User: The target is a barstar (barnase inhibitor) domain-containing protein from Spirochaetota.

Target sequence: MGIDIHIEDENGVTLQIIYSDIRNLFSEVVNKLNTNEFWKCIDPYGDTIFNHLQFPTVVAEINKIELSFIDEIHKREINEIKKLINDINITNHLYLCFVGE

Starting antibody Fv: VH: QVQLVQSGAEVKKPGSSVKVSCKASGYTFISYEMNWVRQAPGQGLEWMGRVYVNIGITDYAEKFKKRVTITADKSTSTAYMELSSLRSEDTAVYYCARTRRRRRYLAYWGQGTLVTVSS VL: EIVLTQSPDFQSVTPKEKVTITCSANSAVSYMYWYQQKPDQSPKLWVHGTSNLESGVPSRFSGSGSGTDFTLTINSLEAEDAATYYCHHYRASPWTFGGGTKVEIK

This is the structural model for those sequences.
């Protein structure tokens, strides 16, 4: 399943692309490893949206992914996603959007 | 209501370039991606690429990557597809198409623009 | 690149009979999408997310499948259903189409 990750404003306008799912990260990591209940709530066909107060929670859940079972390409993708989210100057009215197919 | 109105048919010589426009109305232009798809006469559909209108980031099919430029003008709500170094096999109807909000699939299509490449 | 192979290329079918169109991918996709195109018209989204009919699509249409094998079915063919149908995926770039299946009324 293809899941993109965007930063959007309150009007749904894309401000930044965090991840474009070319290598099927979520299907190869989430579905195969069944890492936890958080990832099961990400809608592969619809939107899953987090407000700015939830960004640290999303990073914490990414940090729980057990990298020992994940190939090097996907490890690099996971680490880049974390870096980009952590580097955002968090303000009110920012949204982290997991965009399904 | 959503409308995508494309520029008129063009006849081009090999080696030249064409720039097809797609004027959008009935929605917030910067909130959606714009895609380009072509169809050679009697043939199937071929996805060429897309642009994230607000930030200008593009994704091109490898086949076209060296020759295609997809852009958008936010002030006129108009997307463009430019194809350079034209060949006879580039003769096709070119469509712009818009996704549904935060989706990849193409829910709204322009009327198409015939580009004929002949000597 | 994911290649979508449609079968058959062409069908001529008696009115009220069932039409079955298959789409096979050379590697797994999460969902299949179907477009209807009539001569001299733009394609129209017909089925999205494998089985969800676009608004205005008659209930005689259905989509199904998973993995590499997907099907568009017309339960009882009507004259207005004569068209070319394309499958399409959005799994990985480039987002390819199947070669099309032309359906005609016999």
């Amino acid at each position: 399943m293809g899941i993109d990750i965007h930063i959007e404003d309150e009007n749904g306008v894309t401000l930044q692309i965090i991840y474009s799912d070319i290598r099927n990260l979520f299907s190869e990591v989430v579905n195969k490893l069944n890492t936890n209940e958080f990832w099961k709530c990400i809608d592969p066909y619809g939107d899953t949206i987090f407000n700015h107060l939830q960004f640290p929670t999303v990073v914490a859940e990414i940090n729980k992914i057990e990298l020992s079972f994940i190939d090097e390409i996907h490890k690099r993708e996971i680490n880049e996603i974390k870096k980009l989210i952590n580097d955002i100057n968090i303000t009110n009215h920012l949204y982290l959007c997991f965009v399904g197919e | 209501q959503v409308q995508l109105v494309q520029s008129g048919a063009e006849v081009k010589k090999p080696g030249s370039s064409v720039k097809v426009s797609c004027k959008a109305s009935g929605y917030t232009f910067i909130s959606y991606e714009m895609n380009w798809v072509r169809q050679a006469p009697g043939q199937g559909l071929e996805w060429m690429g897309r642009v994230y209108v607000n930030i200008g980031i593009t994704d091109y099919a490898e086949k076209f990557k060296k020759r295609v430029t997809i852009t958008a003008d936010k002030s006129t709500s108009t997307a463009y597809m430019e194809l350079s170094s034209l060949r006879s096999e580039d003769t096709a109807v070119y469509y712009c198409a818009r996704t549904r909000r935060r989706r990849r699939y193409l829910a709204y299509w322009g009327q198409g623009t015939l580009v004929t490449v002949s000597s | 690149e994911i290649v979508l192979t449609q079968s058959p290329d062409f069908q001529s079918v008696t009115p009220k009979e069932k039409v079955t169109i298959t789409c096979s991918a050379n590697s797994a996709v999460s969902y299949m999408y179907w477009y209807q195109q009539k001569p001299d018209q733009s394609p129209k989204l017909w089925v999205h997310g494998t089985s969800n009919l676009e608004s205005g699509v008659p209930s005689r249409f259905s989509g199904s499948g998973s993995g590499t094998d997907f099907t568009l079915t017309i339960n009882s063919l009507e004259a207005e259903d004569a068209a070319t149908y394309y499958c399409h995926h959005y799994r990985a770039s480039p987002w390819t189409f199947g070669g099309g299946t032309k359906v005609e009324i016999k």

Model: All structures and outcomes here are computed by a prediction model, not measured, so real binding may differ.

User: Numbering each chain sequentially, what do heavy I30L and S31A do?

Model: This mutant scores above the start and becomes the parent. In CDR-H1, L30 keeps the contact I30 makes with target V13, and A31 settles against that valine, which S31 only grazes. A more nonpolar surface plausibly suits it, though neither mutation is tested alone. Heavy Y52 also gains a hydrogen bond to target H6, and heavy R102 reaches target I49.

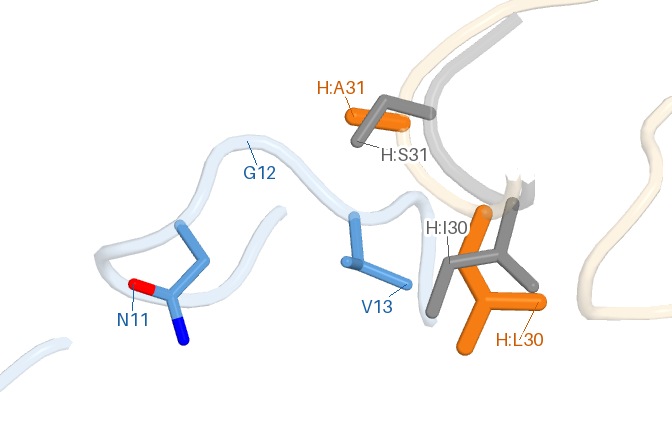
Heavy I30L and S31A near target N11, G12 and V13, with old side chains gray, new ones orange and target residues blue. In every panel, a dashed line is a polar contact in that particular model; some don't hold up in repeat predictions, and the text doesn't count them.

User: What about heavy R101Y with light Y90V?

Model: The pair ranks far worse than the parent, with no reliable placement on the target. Heavy R101 in CDR-H3 only brushes target N11 and G12, and light Y90 in CDR-L3 hardly reaches target E101. Such faint contacts do not explain the drop.

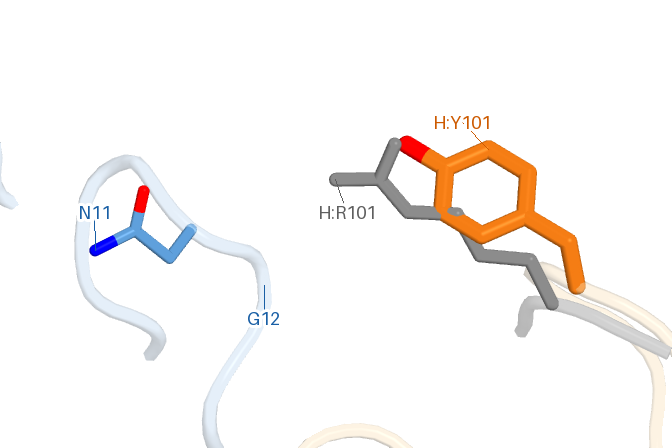
Heavy R101Y, overlaid on the parent's pose, near target N11 and G12.

User: And light Y90V with heavy I57H?

Model: It comes out far behind in the prediction, and the complex is uncertain. Heavy I57 in CDR-H2 rests against target I17, a nonpolar pairing that the more polar histidine may serve poorly. The light mutation could also contribute.

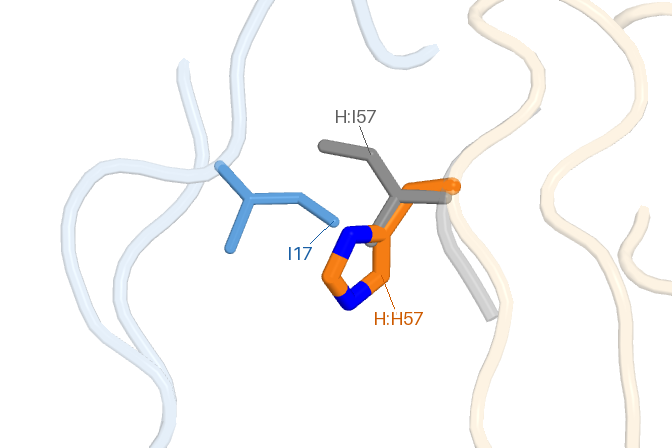
Heavy I57H beside target I17.

User: How do heavy L30T and N54G fare?

Model: They are predicted to weaken binding greatly. In the parent, both residues touch target V13, and N54 in CDR-H2 hydrogen bonds to the backbone of target T14. Neither replacement keeps a steady contact: threonine offers less nonpolar surface, and glycine has no side chain for the bond. Farther away, heavy CDR-H3 loses contacts with target Y45 and G46.

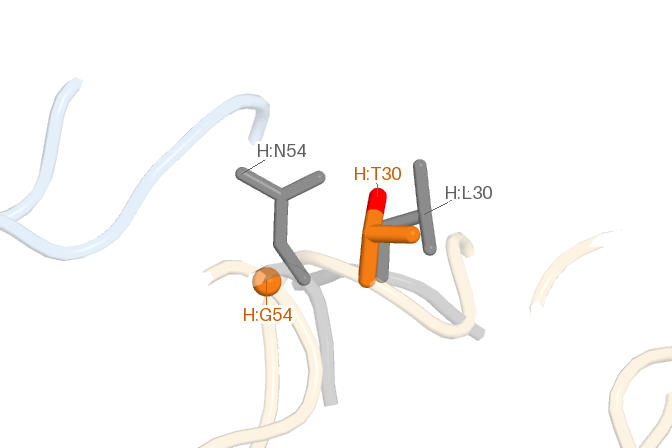
Heavy L30T and N54G, with the parent overlaid on the mutant's pose.

User: What happens with heavy R101L and light G49Y?

Model: The mutant scores far below the parent and has no dependable binding position. Light G49 in CDR-L2 hydrogen bonds to target Y45 through its backbone, and a side chain may hinder that close approach. Heavy R101 is replaced too, so the cause stays open.

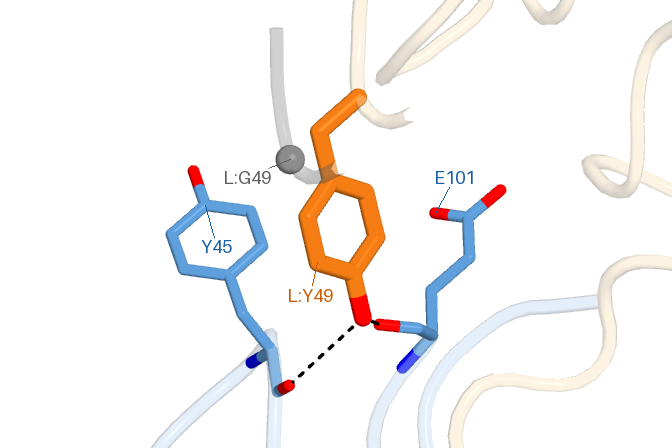
Light G49Y near target Y45 and E101.

User: Suppose heavy R102L is paired with light Y33R.

Model: That is far inferior by the score, and the model cannot dock it convincingly. Heavy R102 forms salt bridges with target E8 and D47 and lies against I49, but leucine has no charge to offer. Light Y33 in CDR-L1 touches target Y45 and hydrogen bonds to the backbone of target E101, a fit that flexible arginine may not reproduce.

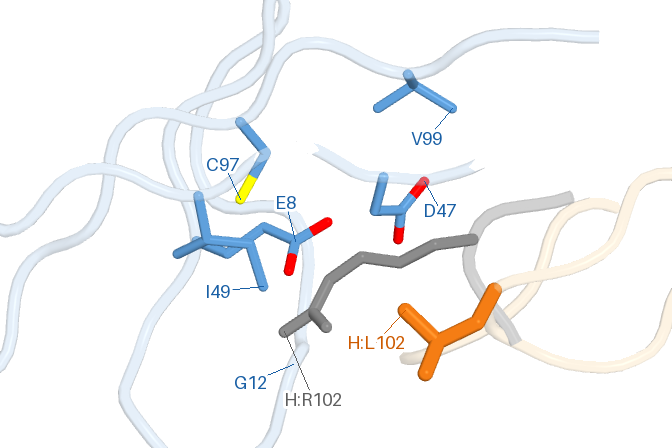
Heavy R102L among target E8, G12, D47, I49, C97 and V99.

User: What do heavy Y52V and light Y33F give?

Model: They rank far worse. Heavy V52 in CDR-H2 keeps tyrosine's contacts with target T14 and I17 and adds Y19, but loses the contact and hydrogen bond with target H6. Light F33 still meets target Y45, yet lacks the hydroxyl to bond with the target's E101 backbone. Heavy A31 also leaves target V13. New CDR-H2 contacts with target Q16 and Y19 apparently do not compensate.

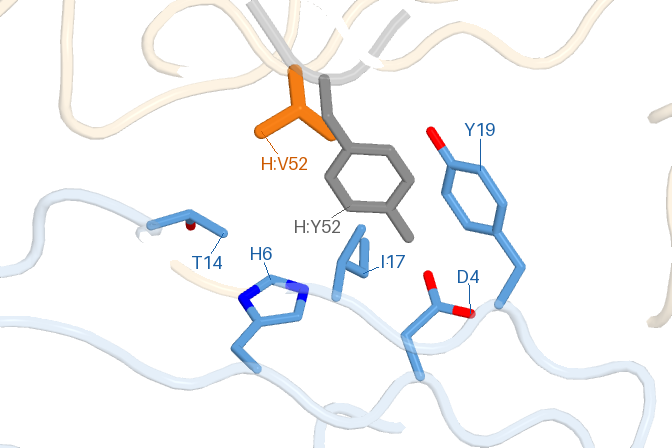
Heavy Y52V with target D4, H6, T14, I17 and Y19.

User: How about heavy E33A with light Y90V?

Model: This one comes out ahead in the prediction and is the new parent. Heavy E33 in CDR-H1 only skims target H6, and alanine makes no steady contact, but removing a negative charge may help against an acidic surface. Light V90 now sits against target E101, which also gains a hydrogen bond from light S30 and contact with light R91. Heavy Y52 loses target H6 and heavy A31 loses target V13, so those contacts seem dispensable.

Since light Y90V is tolerated here, suspicion for its earlier losses shifts toward heavy R101Y and I57H.

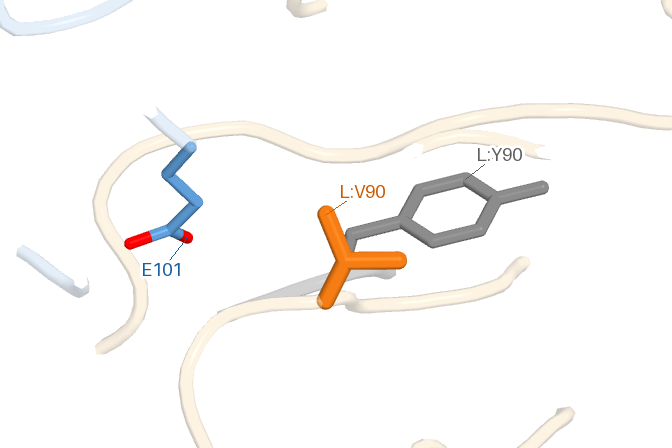
Light Y90V beside target E101.

User: What is the effect of heavy R103I and Y105M?

Model: Predicted binding is much weaker, and no trustworthy complex emerges. In CDR-H3, R103 lies against target G46 and forms a salt bridge with D47, while Y105 meets target Y45. Isoleucine removes the charge and methionine the aromatic ring, and either loss could matter.

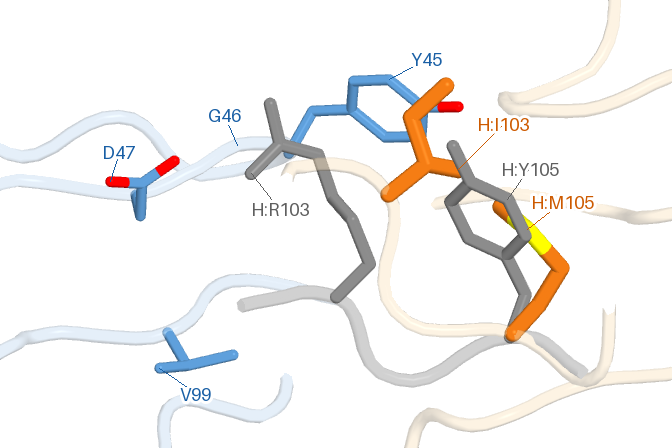
Heavy R103I and Y105M, overlaid on the parent's pose, near target Y45, G46, D47 and V99.

User: And heavy R50A with Y105W?

Model: These score far below the parent, leaving the binding geometry unresolved. R50 in CDR-H2 has only a marginal contact with target D4, though its charge may help at a distance. Tryptophan keeps position 105 aromatic, but its larger ring may fit poorly beside target Y45.

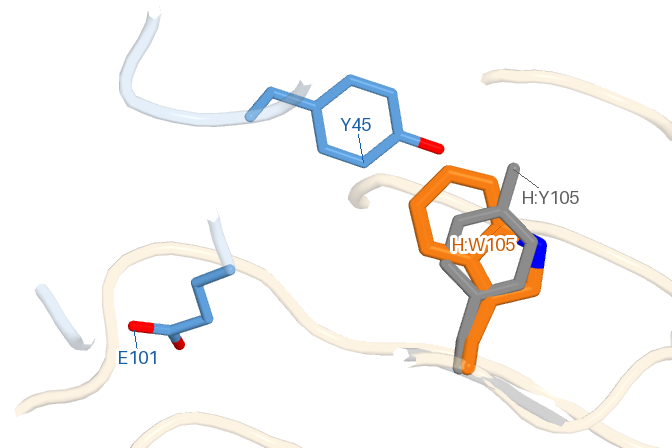
Heavy Y105W, overlaid on the parent's pose, near target Y45 and E101.

User: Where do heavy R104Q and light Y33W land?

Model: They fall far behind in the prediction, and the antibody docks differently. Heavy R104 in CDR-H3 makes a salt bridge with target D4, hydrogen bonds to the G2 backbone and touches G100. Neutral Q104 instead lies by target E10 and Y95, with a backbone hydrogen bond to E10. Light W33 meets target N11 in place of Y45 and E101. Lost charge, added bulk or both may dislodge the original arrangement.

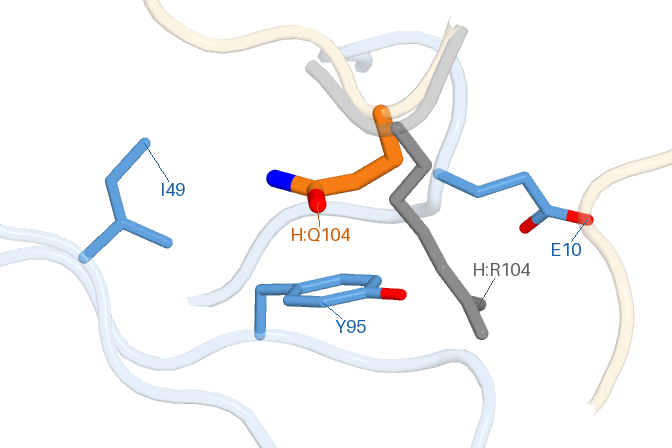
Heavy R104Q near target E10, I49 and Y95, with the parent overlaid on the mutant's pose.

User: What about heavy R102Y and light A92S?

Model: The mutant ranks far worse and cannot be placed with confidence. Light A92 in CDR-L3 just grazes target D21 and I22, so the heavy mutation is the likelier cause. Like leucine, tyrosine cannot replace R102's salt bridges to target E8 and D47.

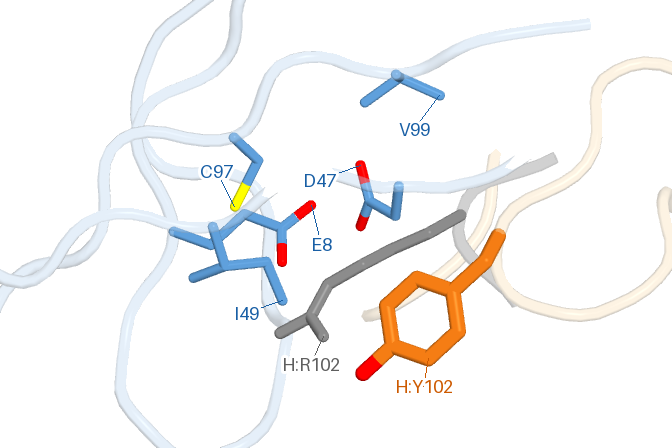
Heavy R102Y among target E8, D47, I49, C97 and V99.

User: How do light G49K and N52L compare with the parent?

Model: They are far inferior by the score. K49 loses glycine's backbone hydrogen bond to target Y45 and scarcely reaches that residue, while L52, also in CDR-L2, loses asparagine's faint contact with it. Heavy Y105 leaves target Y45, heavy R103 leaves G46 and light Y31 leaves P44. As with light G49Y, a bulky side chain may push this target loop away.

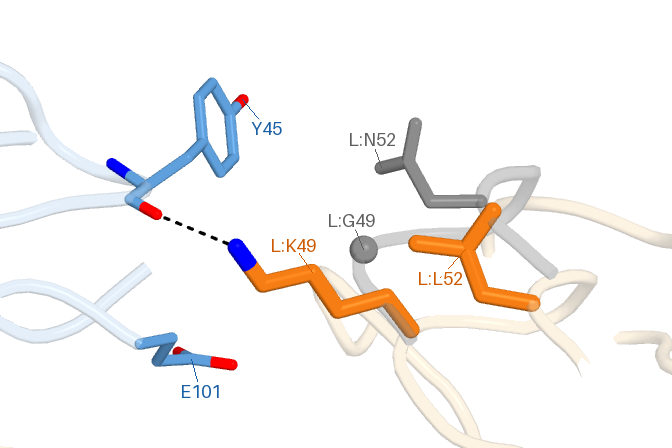
Light G49K and N52L near target Y45 and E101.

User: What do heavy T28N and N54S do?

Model: They are predicted to strengthen binding and are carried into the parent. Position 28 in CDR-H1 only brushes target N11 and V13, before and after. S54 gives up asparagine's contact with target V13 but keeps the hydrogen bond to the T14 backbone, which glycine loses. That suggests the bond matters more than size here. Heavy I57 regains target I17 while heavy I55 leaves target Q16, and the contacts do not clearly explain the gain.

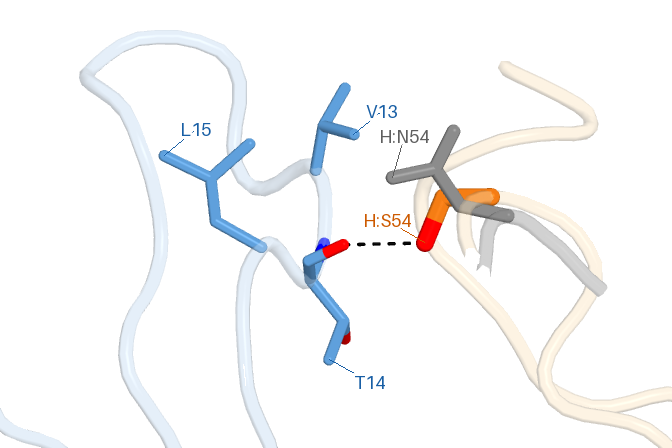
Heavy N54S with target V13, T14 and L15.

User: And light Y31L with A92R?

Model: The combination scores far below the parent. Y31 in CDR-L1 spans target P44, Y45 and E101, whereas leucine keeps only Y45. R92 stays peripheral, skimming target I22 and N24. Light Y33 loses target Y45 and its bond to E101, and light H48 loses its hydrogen bond to target Y45. The ring at 31 therefore seems to support its neighbors too.

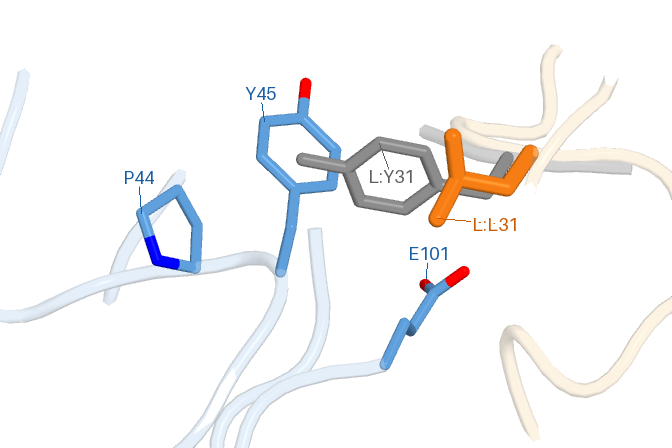
Light Y31L with target P44, Y45 and E101.

User: What comes of heavy A31S and L106P?

Model: This mutant ranks far worse. S31 turns alanine's faint contacts with target N11, G12 and V13 into a hydrogen bond to the G12 backbone. Neither residue at 106 steadily touches the target, but proline restricts the backbone and may distort CDR-H3. Consistent with that, heavy R102 trades target I49 for V99, heavy R103 leaves target G46, and heavy R104 loses its bond to target G2.

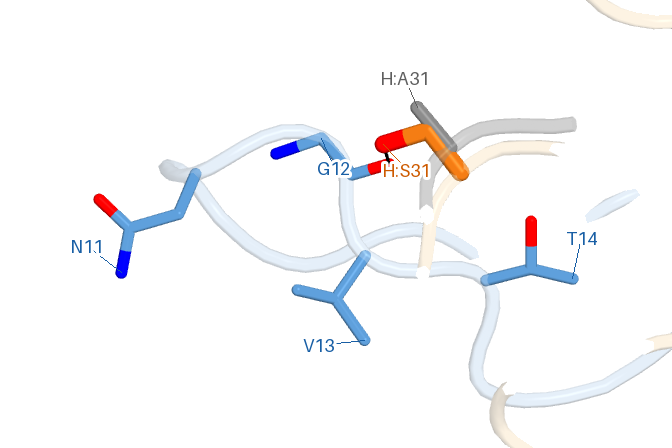
Heavy A31S near target N11, G12, V13 and T14.

User: What about heavy L30V and R104G?

Model: They come out far behind in the prediction, with no credible docking. Valine has less reach toward target V13 than leucine. Glycine removes the side chain that pairs with target D4, bonds to the G2 backbone and touches E101. Given the R104Q result, losing arginine is plausibly the larger cost.

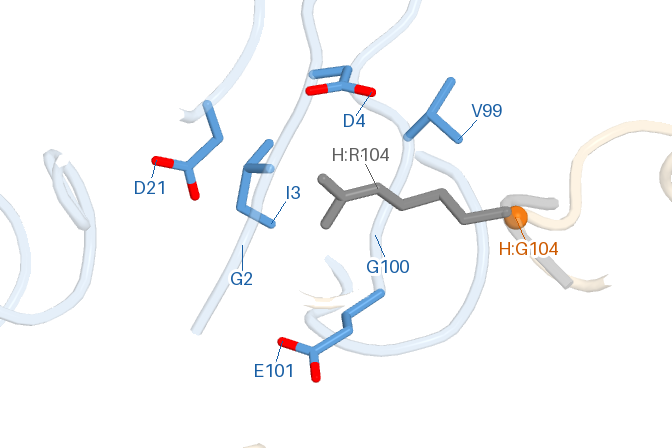
Heavy R104G, overlaid on the parent's pose, near target G2, I3, D4, D21, V99, G100 and E101.

User: Which design is best overall?

Model: The one carrying heavy T28N, I30L, S31A, E33A and N54S with light Y90V. It ranks far better than the start, and its interface is predicted with confidence.

Its sequence: VH: QVQLVQSGAEVKKPGSSVKVSCKASGYNFLAYAMNWVRQAPGQGLEWMGRVYVSIGITDYAEKFKKRVTITADKSTSTAYMELSSLRSEDTAVYYCARTRRRRRYLAYWGQGTLVTVSS VL: EIVLTQSPDFQSVTPKEKVTITCSANSAVSYMYWYQQKPDQSPKLWVHGTSNLESGVPSRFSGSGSGTDFTLTINSLEAEDAATYYCHHVRASPWTFGGGTKVEIK

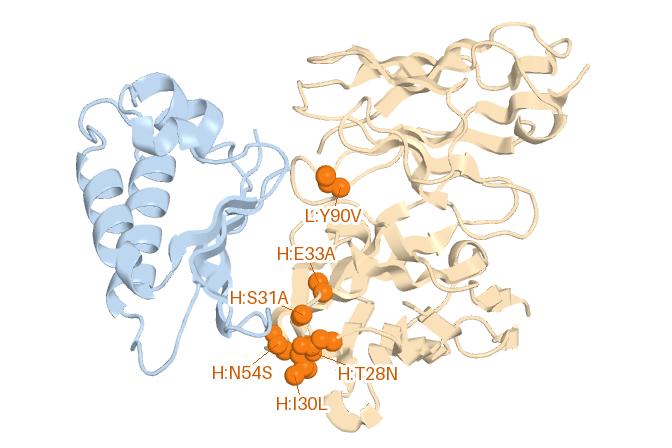
The final complex, with the target pale blue, the binder pale orange and side chains that differ from the start as orange spheres.

User: What does this target want from a binder?

Model: Mutations come in pairs, so each position's role is an inference. The predictions favor arginines at heavy 102, 103 and 104, facing target E8, D47 and D4. Around target P44, Y45 and E101, they favor tyrosines at light 31, light 33 and heavy 105, with glycine at light 49 and a hydrogen bond from framework light H48. Light S30, V90 and R91 also gather around target E101, and R91 bonds to target N24.

Along target V13 to I17, they favor nonpolar contact from heavy L30, Y52, I55 and I57, plus a small hydrogen bonding side chain at heavy 54. Alanine suits heavy 31 and 33.

They disfavor stripping arginines from CDR-H3, even the peripheral heavy R101, as well as bulk at light 49, replacing the tyrosines around target Y45, and proline at heavy 106.